The binder covered a mostly helical face of the bacterial large ribosomal subunit protein uL22, where arginine and lysine side chains lay among exposed hydrophobic ones. Nothing here came from a binding experiment: the structures and the outcomes were all predicted.

Target sequence: MEVRSFARNAGIAPKKARVILDEIRGKRVDEAMALLRFMPTPHARLVAKAVRSAVANAENNYNLQPRTLRIAKAYVGHGMVYKRMLPRARGRADQMRRRRSNITIVVSEQER

Starting antibody Fv: VH: QITLKESGPTLVKPTQTLTLTCTFSGFSLSTVLMEVSWIRQPPGKALEWLASIFWADLKIYNPSLKSRLTVTKDTSKNQVVLTMTNMDPVDTATYYCARSFFDVFIYWGQGTLVTVSS VL: DIQMTQSPSSLSTSVGDRVTITCRASQDIYDFLAWYQQKPGKAPKLLIYDASKKFSGVASRFSGSGSGTDFTFTISSLQPEDVATYFCQQALMTPPTFGQGTKLEIK

Numbering ran sequentially along each chain, with no antibody scheme applied. Residues marked heavy-chain or light-chain belonged to the binder, and the others to the target. Each step was made on the current lead, initially the starting design.

Step 1 made light-chain Phe32Leu in CDR-L1, where the ring had rested against target Arg45 and Leu46. Predicted binding deteriorated sharply versus the current lead, and the variant could not be placed reliably. Leucine was still hydrophobic, so the size or flat face of the ring probably mattered.

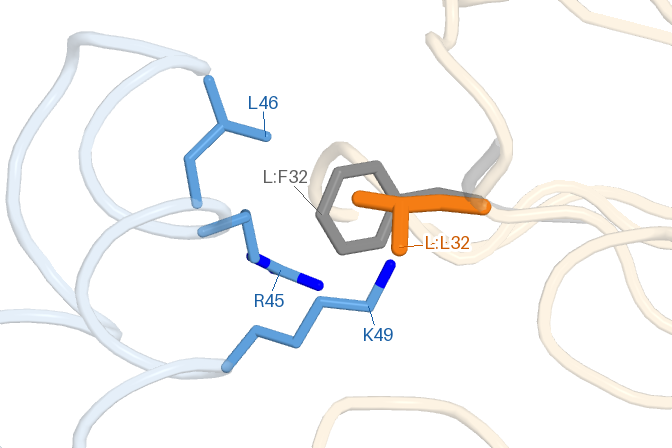
Light-chain Phe32Leu laid onto the lead's pose near Arg45, Leu46 and Lys49, with the old side chain gray, the new one orange and target residues blue. The close-ups each come from a single predicted structure, whose polar contacts are dashed; the text counts only contacts that most of the models share.

Step 2 combined heavy-chain Val32Tyr, Phe101Val and Phe102Trp with light-chain Phe32Tyr. The valine had touched target Asp30, Pro66 and Arg67, the two CDR-H3 rings had shared Met33, and the light-chain ring had covered Arg45 and Leu46. Binding was expected to be weaker than the current lead's. No dependable pose emerged, and the loss could not be assigned to any one resized side chain.

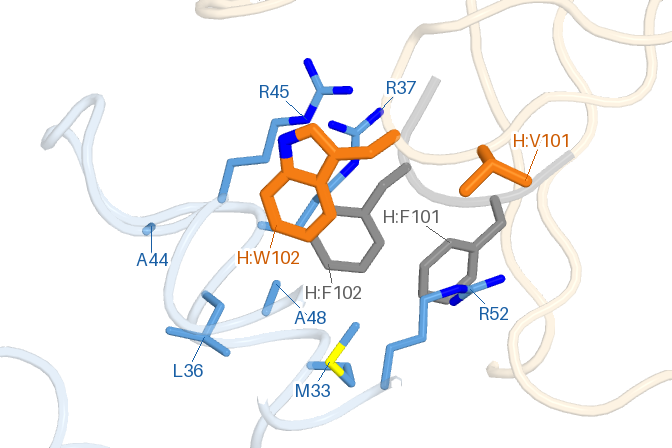
Heavy-chain Phe102Trp and Phe101Val with target Met33, Leu36, Arg37, Arg45, Ala48 and Arg52.

Step 3 made light-chain Lys53Thr at a CDR-L2 position with no consistent target contact. Computed affinity was essentially unchanged, and the lead was retained. Threonine found no partner either, which plausibly explained the indifference.

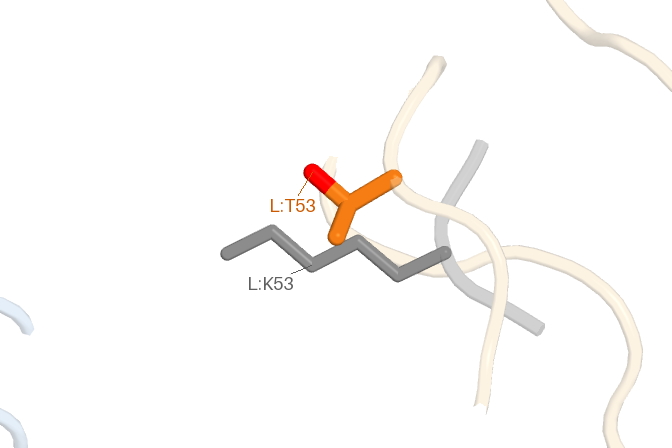
Light-chain Lys53Thr, with no target residue near enough to be drawn.

Step 4 brought together heavy-chain Ser30Asp, Leu33Gly and Asp103Pro and light-chain Tyr30Phe. The serine had grazed target Arg67, the leucine had lain against Met33 and Val55, the aspartate had formed salt bridges with Arg37 and Arg45, and the tyrosine had hydrogen-bonded to His43. With these in place, the modelled binder fell far short of the current lead and had no reliable pose. Losing packing, a charge and a hydroxyl at once left several possible causes.

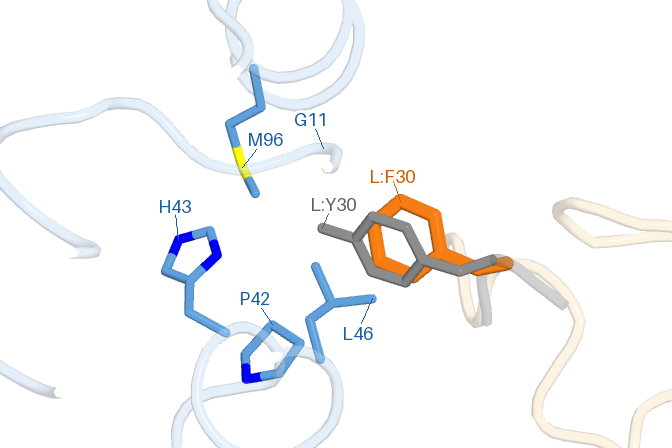
Light-chain Tyr30Phe with target Gly11, Pro42, His43 and Leu46.

Step 5 made heavy-chain Ser52Thr and Asp103Thr with light-chain Asp28Asn and Asp31Tyr. The serine had brushed target Arg37, and heavy-chain Asp103 had paired with Arg37 and Arg45. Light-chain Asp28 had no regular partner, whereas light-chain Asp31 had paired with Lys49. Predicted binding dropped steeply versus the current lead. The placement was uncertain, but removing acids that faced basic residues seemed the likeliest cause.

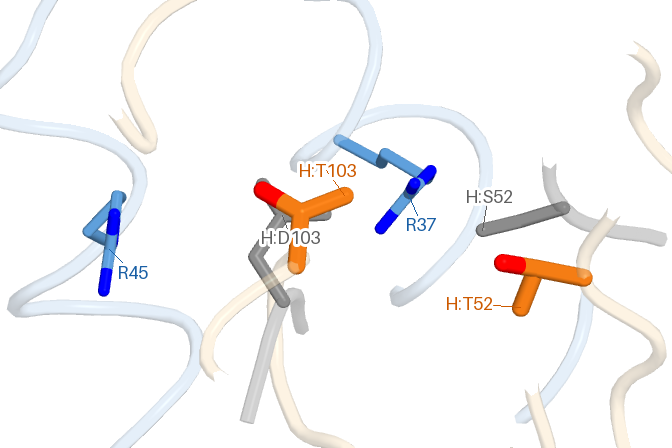
Heavy-chain Asp103Thr and Ser52Thr with target Arg37 and Arg45.

Step 6 made heavy-chain Asp103Gln alone, replacing the CDR-H3 acid that had bridged target Arg37 and Arg45. This variant was expected to bind much more weakly than the current lead, and it gave no trustworthy pose. Glutamine offered hydrogen bonds but no charge, which suggested that the arginine pair needed a carboxylate, although the extra length might also have hurt.

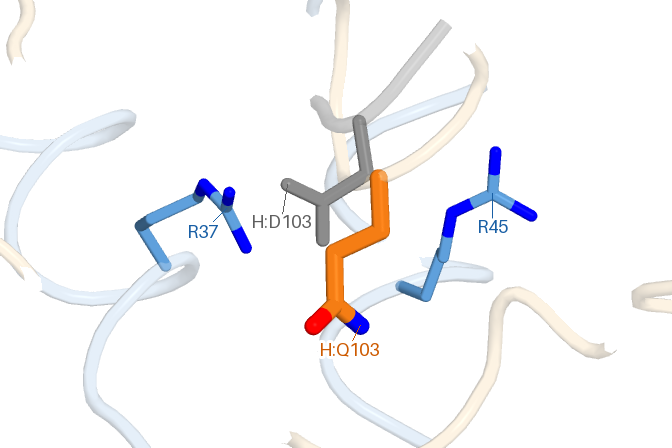
Heavy-chain Asp103Gln with target Arg37 and Arg45.

Step 7 joined heavy-chain Val32Ile to light-chain Tyr30Pro, Phe32Met and Asp50Ala. The valine had sat against target Asp30, Pro66 and Arg67, while the tyrosine had bonded to His43, the phenylalanine had covered Arg45 and Leu46, and the aspartate had paired with Lys49. Computed affinity was greatly reduced, with no clear binding geometry. The lost light-chain ring recalled step 1, but any of the other mutations could have contributed.

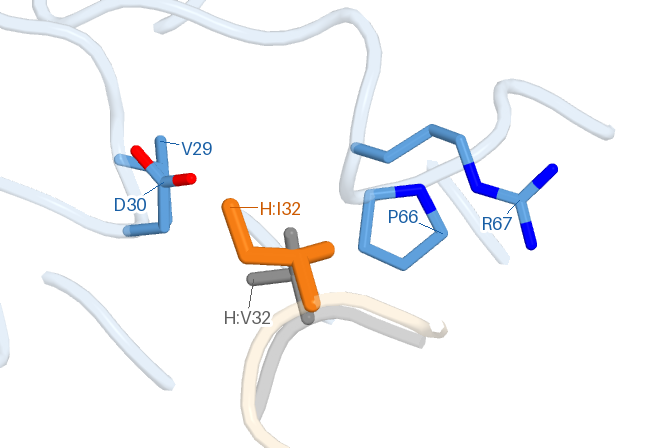
Heavy-chain Val32Ile laid onto the lead's pose, with target Val29, Asp30, Pro66 and Arg67.

Step 8 made heavy-chain Phe102Met in CDR-H3. The phenylalanine had contacted target Met33, Leu36, Arg37, Arg45 and Ala48, and its backbone had hydrogen-bonded to Arg45. With methionine in place, the binder was predicted to outbind the current lead, and it became the new one. Methionine kept Met33 and Ala48 and traded the other contacts for Lys49 and Arg52, perhaps because a flexible chain fitted along the helix more easily than a rigid ring. Elsewhere, heavy-chain Leu33 gained Val29, light-chain Ala91 lost its backbone bond to Arg45, and light-chain Lys53 came near the similarly charged Arg52.

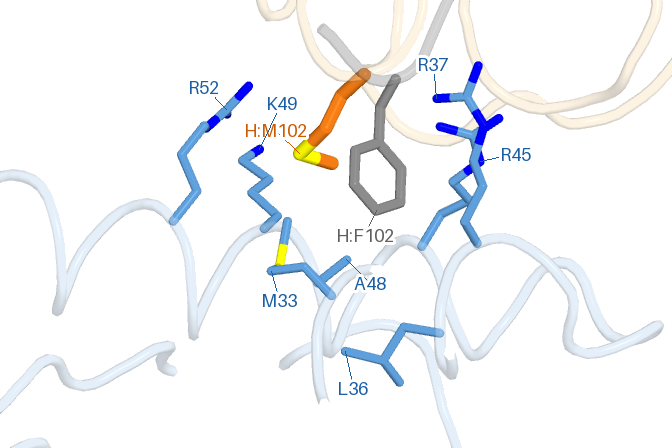
Heavy-chain Phe102Met with target Met33, Leu36, Arg37, Arg45, Ala48, Lys49 and Arg52.

Step 9 applied light-chain Phe32Leu to this lead, in which the ring had lain across target Arg45, Leu46 and Lys49. Modelled binding deteriorated severely, and no pose could be trusted. The same result in two backgrounds strengthened the case for a broad aromatic surface there.

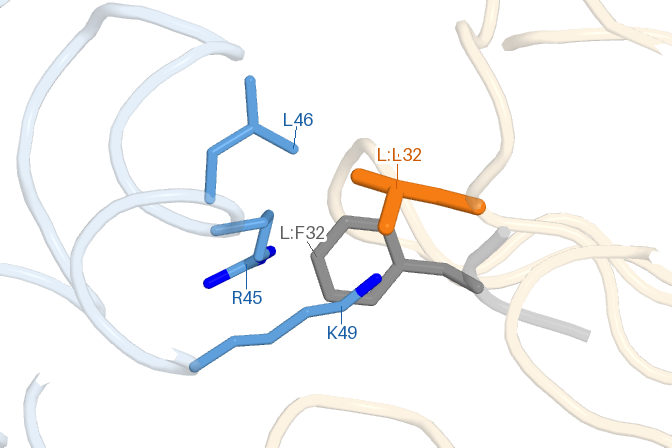
Light-chain Phe32Leu with target Arg45, Leu46 and Lys49.

Step 10 combined heavy-chain Phe54Leu with light-chain Tyr30Glu, Asp31Glu and Thr94Val. The phenylalanine had leaned on target Arg37, and the tyrosine had touched Gly11 and Leu46 while bonding to His43. The aspartate had paired with Lys49, and the threonine had just reached Arg45. Binding was expected to be far weaker than the current lead's. Without a credible pose, the contacts offered no way to divide the blame.

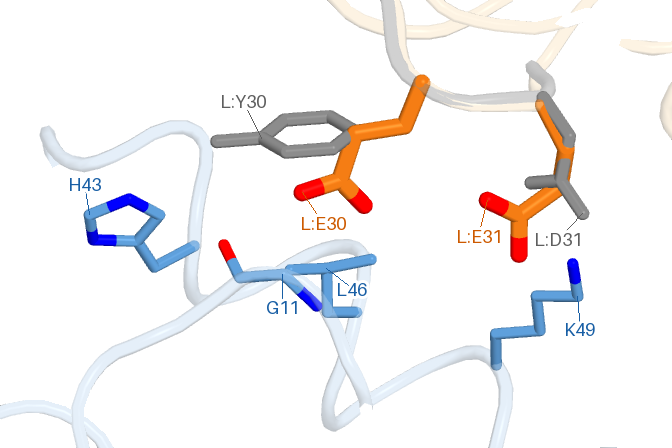
Light-chain Tyr30Glu and Asp31Glu laid onto the lead's pose, with target Gly11, His43, Leu46 and Lys49.

Step 11 made light-chain Asp31Trp, at the CDR-L1 salt bridge to target Lys49. Predicted affinity was heavily reduced, and the binder's position became uncertain. The lost charge pairing was a likely cause, though the indole's bulk could not be excluded.

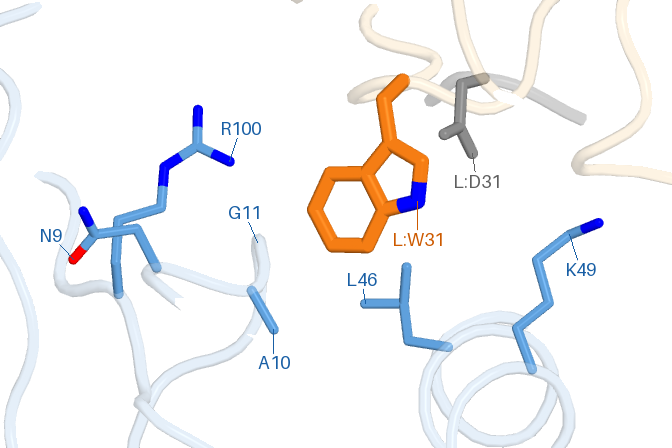
Light-chain Asp31Trp with target Gly11, Leu46, Lys49 and Arg100.

Step 12 made light-chain Asp50Gln in CDR-L2, whose acid had paired with target Arg52 in this lead. With glutamine there, the modelled binder underperformed the current lead by a wide margin and lacked a dependable pose. As in step 6, a neutral amide apparently could not stand in for a carboxylate facing arginine.

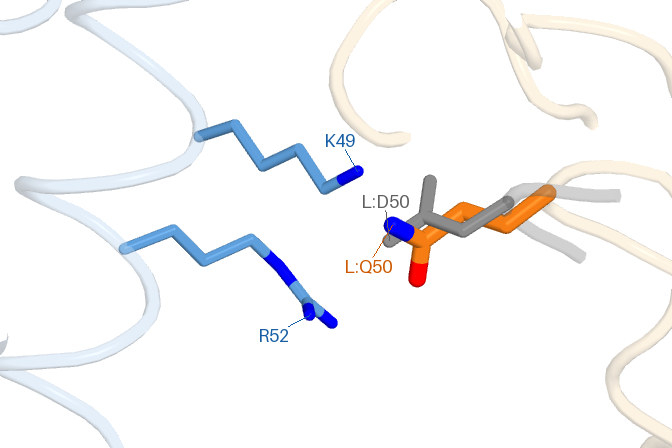
Light-chain Asp50Gln with target Lys49 and Arg52.

Step 13 made heavy-chain Glu35Ser and Met102Phe with light-chain Tyr30Asp and Leu92Trp. The glutamate had skimmed target Arg37, and the methionine had contacted Met33, Ala48, Lys49 and Arg52. The tyrosine had met Gly11, His43 and Leu46, and the leucine Pro42 and Arg45. Predicted binding declined versus the current lead.

The serine had no lasting contact, the phenylalanine shifted back toward Leu36, Arg37 and Arg45, and the aspartate only grazed Gly11 and Leu46. The tryptophan covered Pro42, His43 and Leu46, while light-chain Ala91 and Thr94 gained hydrogen bonds to Arg45. Undoing step 8 and removing the tyrosine may have outweighed those gains.

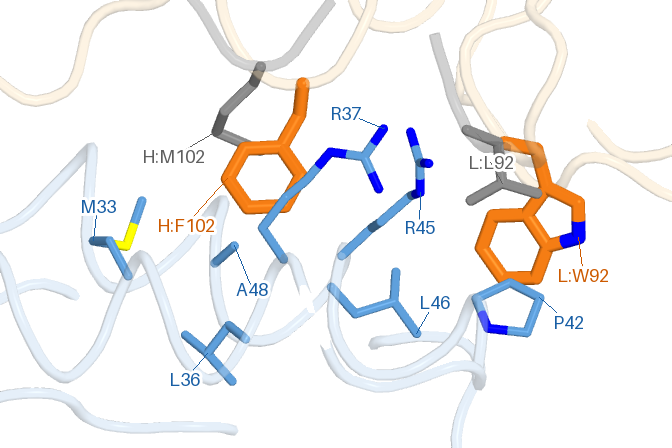
Heavy-chain Met102Phe and light-chain Leu92Trp with target Met33, Arg37, Pro42, Arg45 and Leu46.

Step 14 made heavy-chain Leu33Tyr in CDR-H1, where leucine had nestled against target Val29 and Met33. Expected binding was much weaker than the current lead's. Tyrosine kept both contacts and added Pro66, while heavy-chain Met102 exchanged Arg52 for Arg45. These contacts did not explain so large a loss, though a bigger, more polar residue might have sat poorly on this hydrophobic patch.

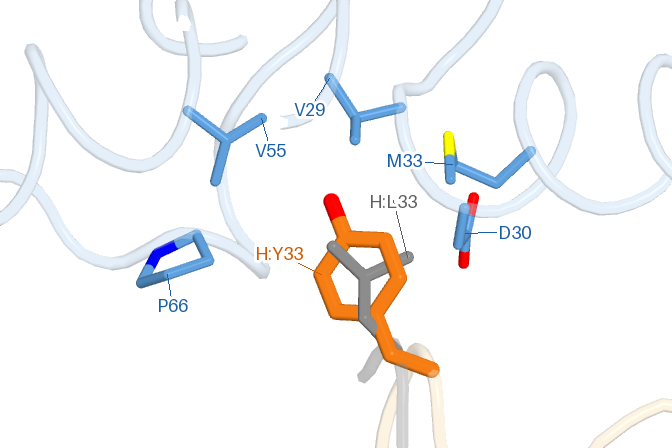
Heavy-chain Leu33Tyr with target Val29, Asp30, Met33, Val55 and Pro66.

Step 15 combined heavy-chain Leu58Gly and Asp103Gly with light-chain Lys53Thr and Thr94Asp. The leucine had rested on target Phe38, the aspartate had bridged Arg37 and Arg45, the lysine had lain near Lys49 and Arg52, and the threonine had brushed Arg45. Computed affinity was reduced.

Both glycines kept only marginal contact, the new threonine had no steady partner, and light-chain Tyr30 bonded to the Gly11 backbone instead of His43. Light-chain Asp94, however, took over the salt bridges to Arg37 and Arg45. That might explain why the loss was milder than in other variants lacking heavy-chain Asp103, although no step isolated it.

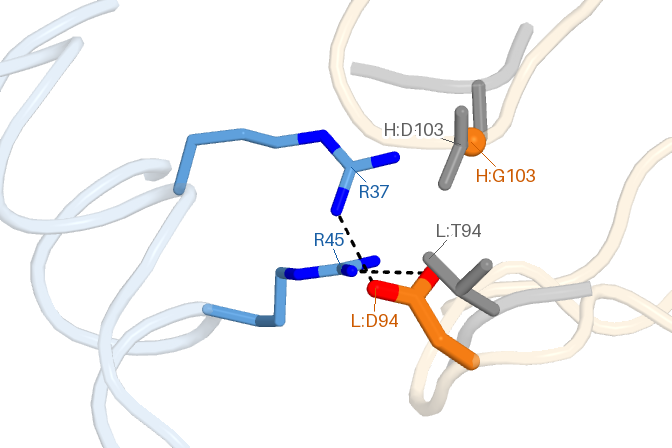
Light-chain Thr94Asp and heavy-chain Asp103Gly with target Arg37 and Arg45.

Step 16 made light-chain Tyr30Val, replacing a residue that had touched target Gly11 and Leu46 and hydrogen-bonded to His43. With valine in place, the binder was predicted to trail the current lead. Valine scarcely reached Leu46, and the backbone bond to Arg45 moved from light-chain Leu92 to light-chain Ala91. The side chain was probably too short, like the aspartate in step 13.

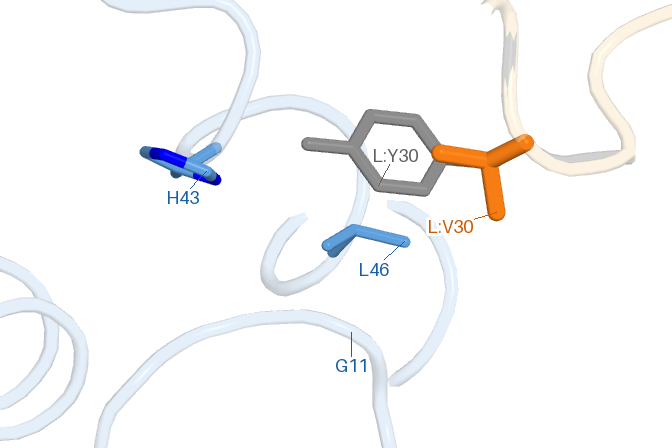
Light-chain Tyr30Val with target Gly11, His43 and Leu46.

Step 17 made heavy-chain Met102Thr, where methionine had spanned target Met33, Ala48, Lys49 and Arg52. Modelled binding worsened greatly versus the current lead, with no reliable placement. A short, polar side chain presumably could not fill the space available to methionine or phenylalanine.

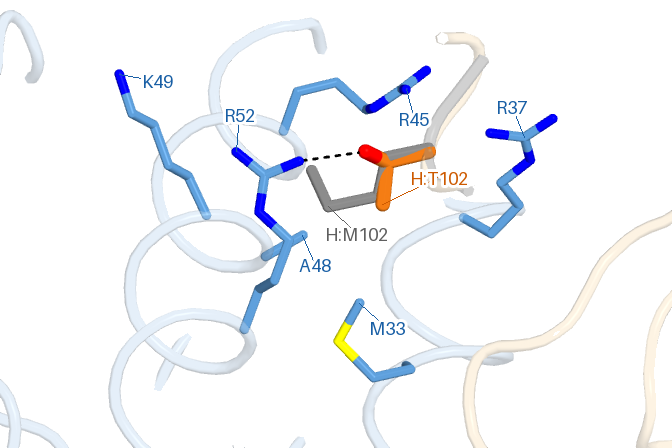
Heavy-chain Met102Thr with target Met33, Ala48, Lys49 and Arg52.

Step 18 combined heavy-chain Val104Ile with light-chain Tyr30Glu, Leu92Trp and Met93Glu. Neither the valine nor the methionine had a consistent contact. The tyrosine had met target Gly11, His43 and Leu46, and the leucine had touched Pro42 and Arg45, with a backbone bond to the latter. Binding was expected to be stronger than the current lead's, and all four mutations were kept.

Light-chain Glu30 retained Leu46 and formed a salt bridge with Arg100, while light-chain Trp92 covered Pro42, His43 and Leu46. Heavy-chain Ile104 merely grazed Arg52, as light-chain Glu93 did Pro42 and Arg45. Light-chain Ala91 and Thr94 regained hydrogen bonds to Arg45, and light-chain Lys53 no longer lay close to Lys49. The new charge pair and broader packing were plausible causes, but each of the two mutations behind them had also appeared in a losing combination, so neither earned the credit alone.

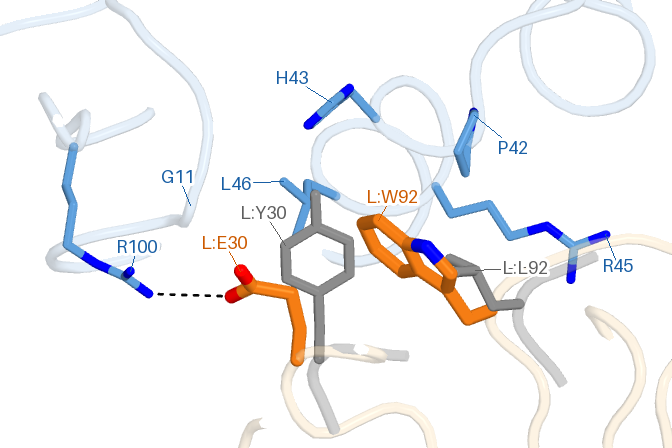
Light-chain Leu92Trp and Tyr30Glu with target Pro42, His43, Arg45, Leu46 and Arg100.

The step 18 design was the best overall, carrying heavy-chain Phe102Met and Val104Ile and light-chain Tyr30Glu, Leu92Trp and Met93Glu. It was predicted to bind far better than the starting design, with moderate confidence in its modelled interface.

Final sequence: VH: QITLKESGPTLVKPTQTLTLTCTFSGFSLSTVLMEVSWIRQPPGKALEWLASIFWADLKIYNPSLKSRLTVTKDTSKNQVVLTMTNMDPVDTATYYCARSFMDIFIYWGQGTLVTVSS VL: DIQMTQSPSSLSTSVGDRVTITCRASQDIEDFLAWYQQKPGKAPKLLIYDASKKFSGVASRFSGSGSGTDFTFTISSLQPEDVATYFCQQAWETPPTFGQGTKLEIK

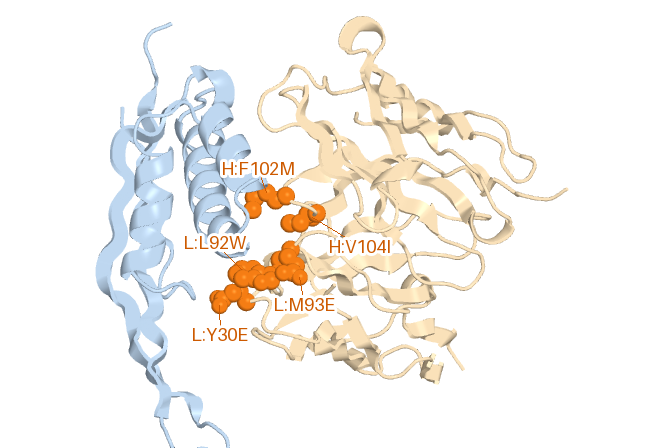
The whole final complex, with the target pale blue, the binder pale orange and the side chains that differed from the start as orange spheres.

Taken together, the predictions favored acids facing the target's basic residues: heavy-chain Asp103 at Arg37 and Arg45, light-chain Asp31 at Lys49, and light-chain Asp50 at Arg52. Around these, they preferred particular hydrophobic shapes, namely an aromatic light-chain Phe32 over Arg45 and Leu46, a long, flexible heavy-chain Met102 against Met33 and Ala48, and an aliphatic heavy-chain Leu33 on Val29 and Met33.

Light-chain position 30 seemed to need reach and a polar tip, supplied by tyrosine or, in the final combination alongside light-chain Trp92, by glutamate. Heavy-chain Val32, Phe54, Trp55, Leu58 and Ile60 also provided packing, around target Asp30, Met33, Arg37 and Phe38, but none was tested alone. The predictions argued against neutralizing the paired acids, putting tyrosine at heavy-chain position 33, or shrinking the side chains at light-chain positions 30 and 32 or heavy-chain position 102 to valine, leucine and threonine, respectively.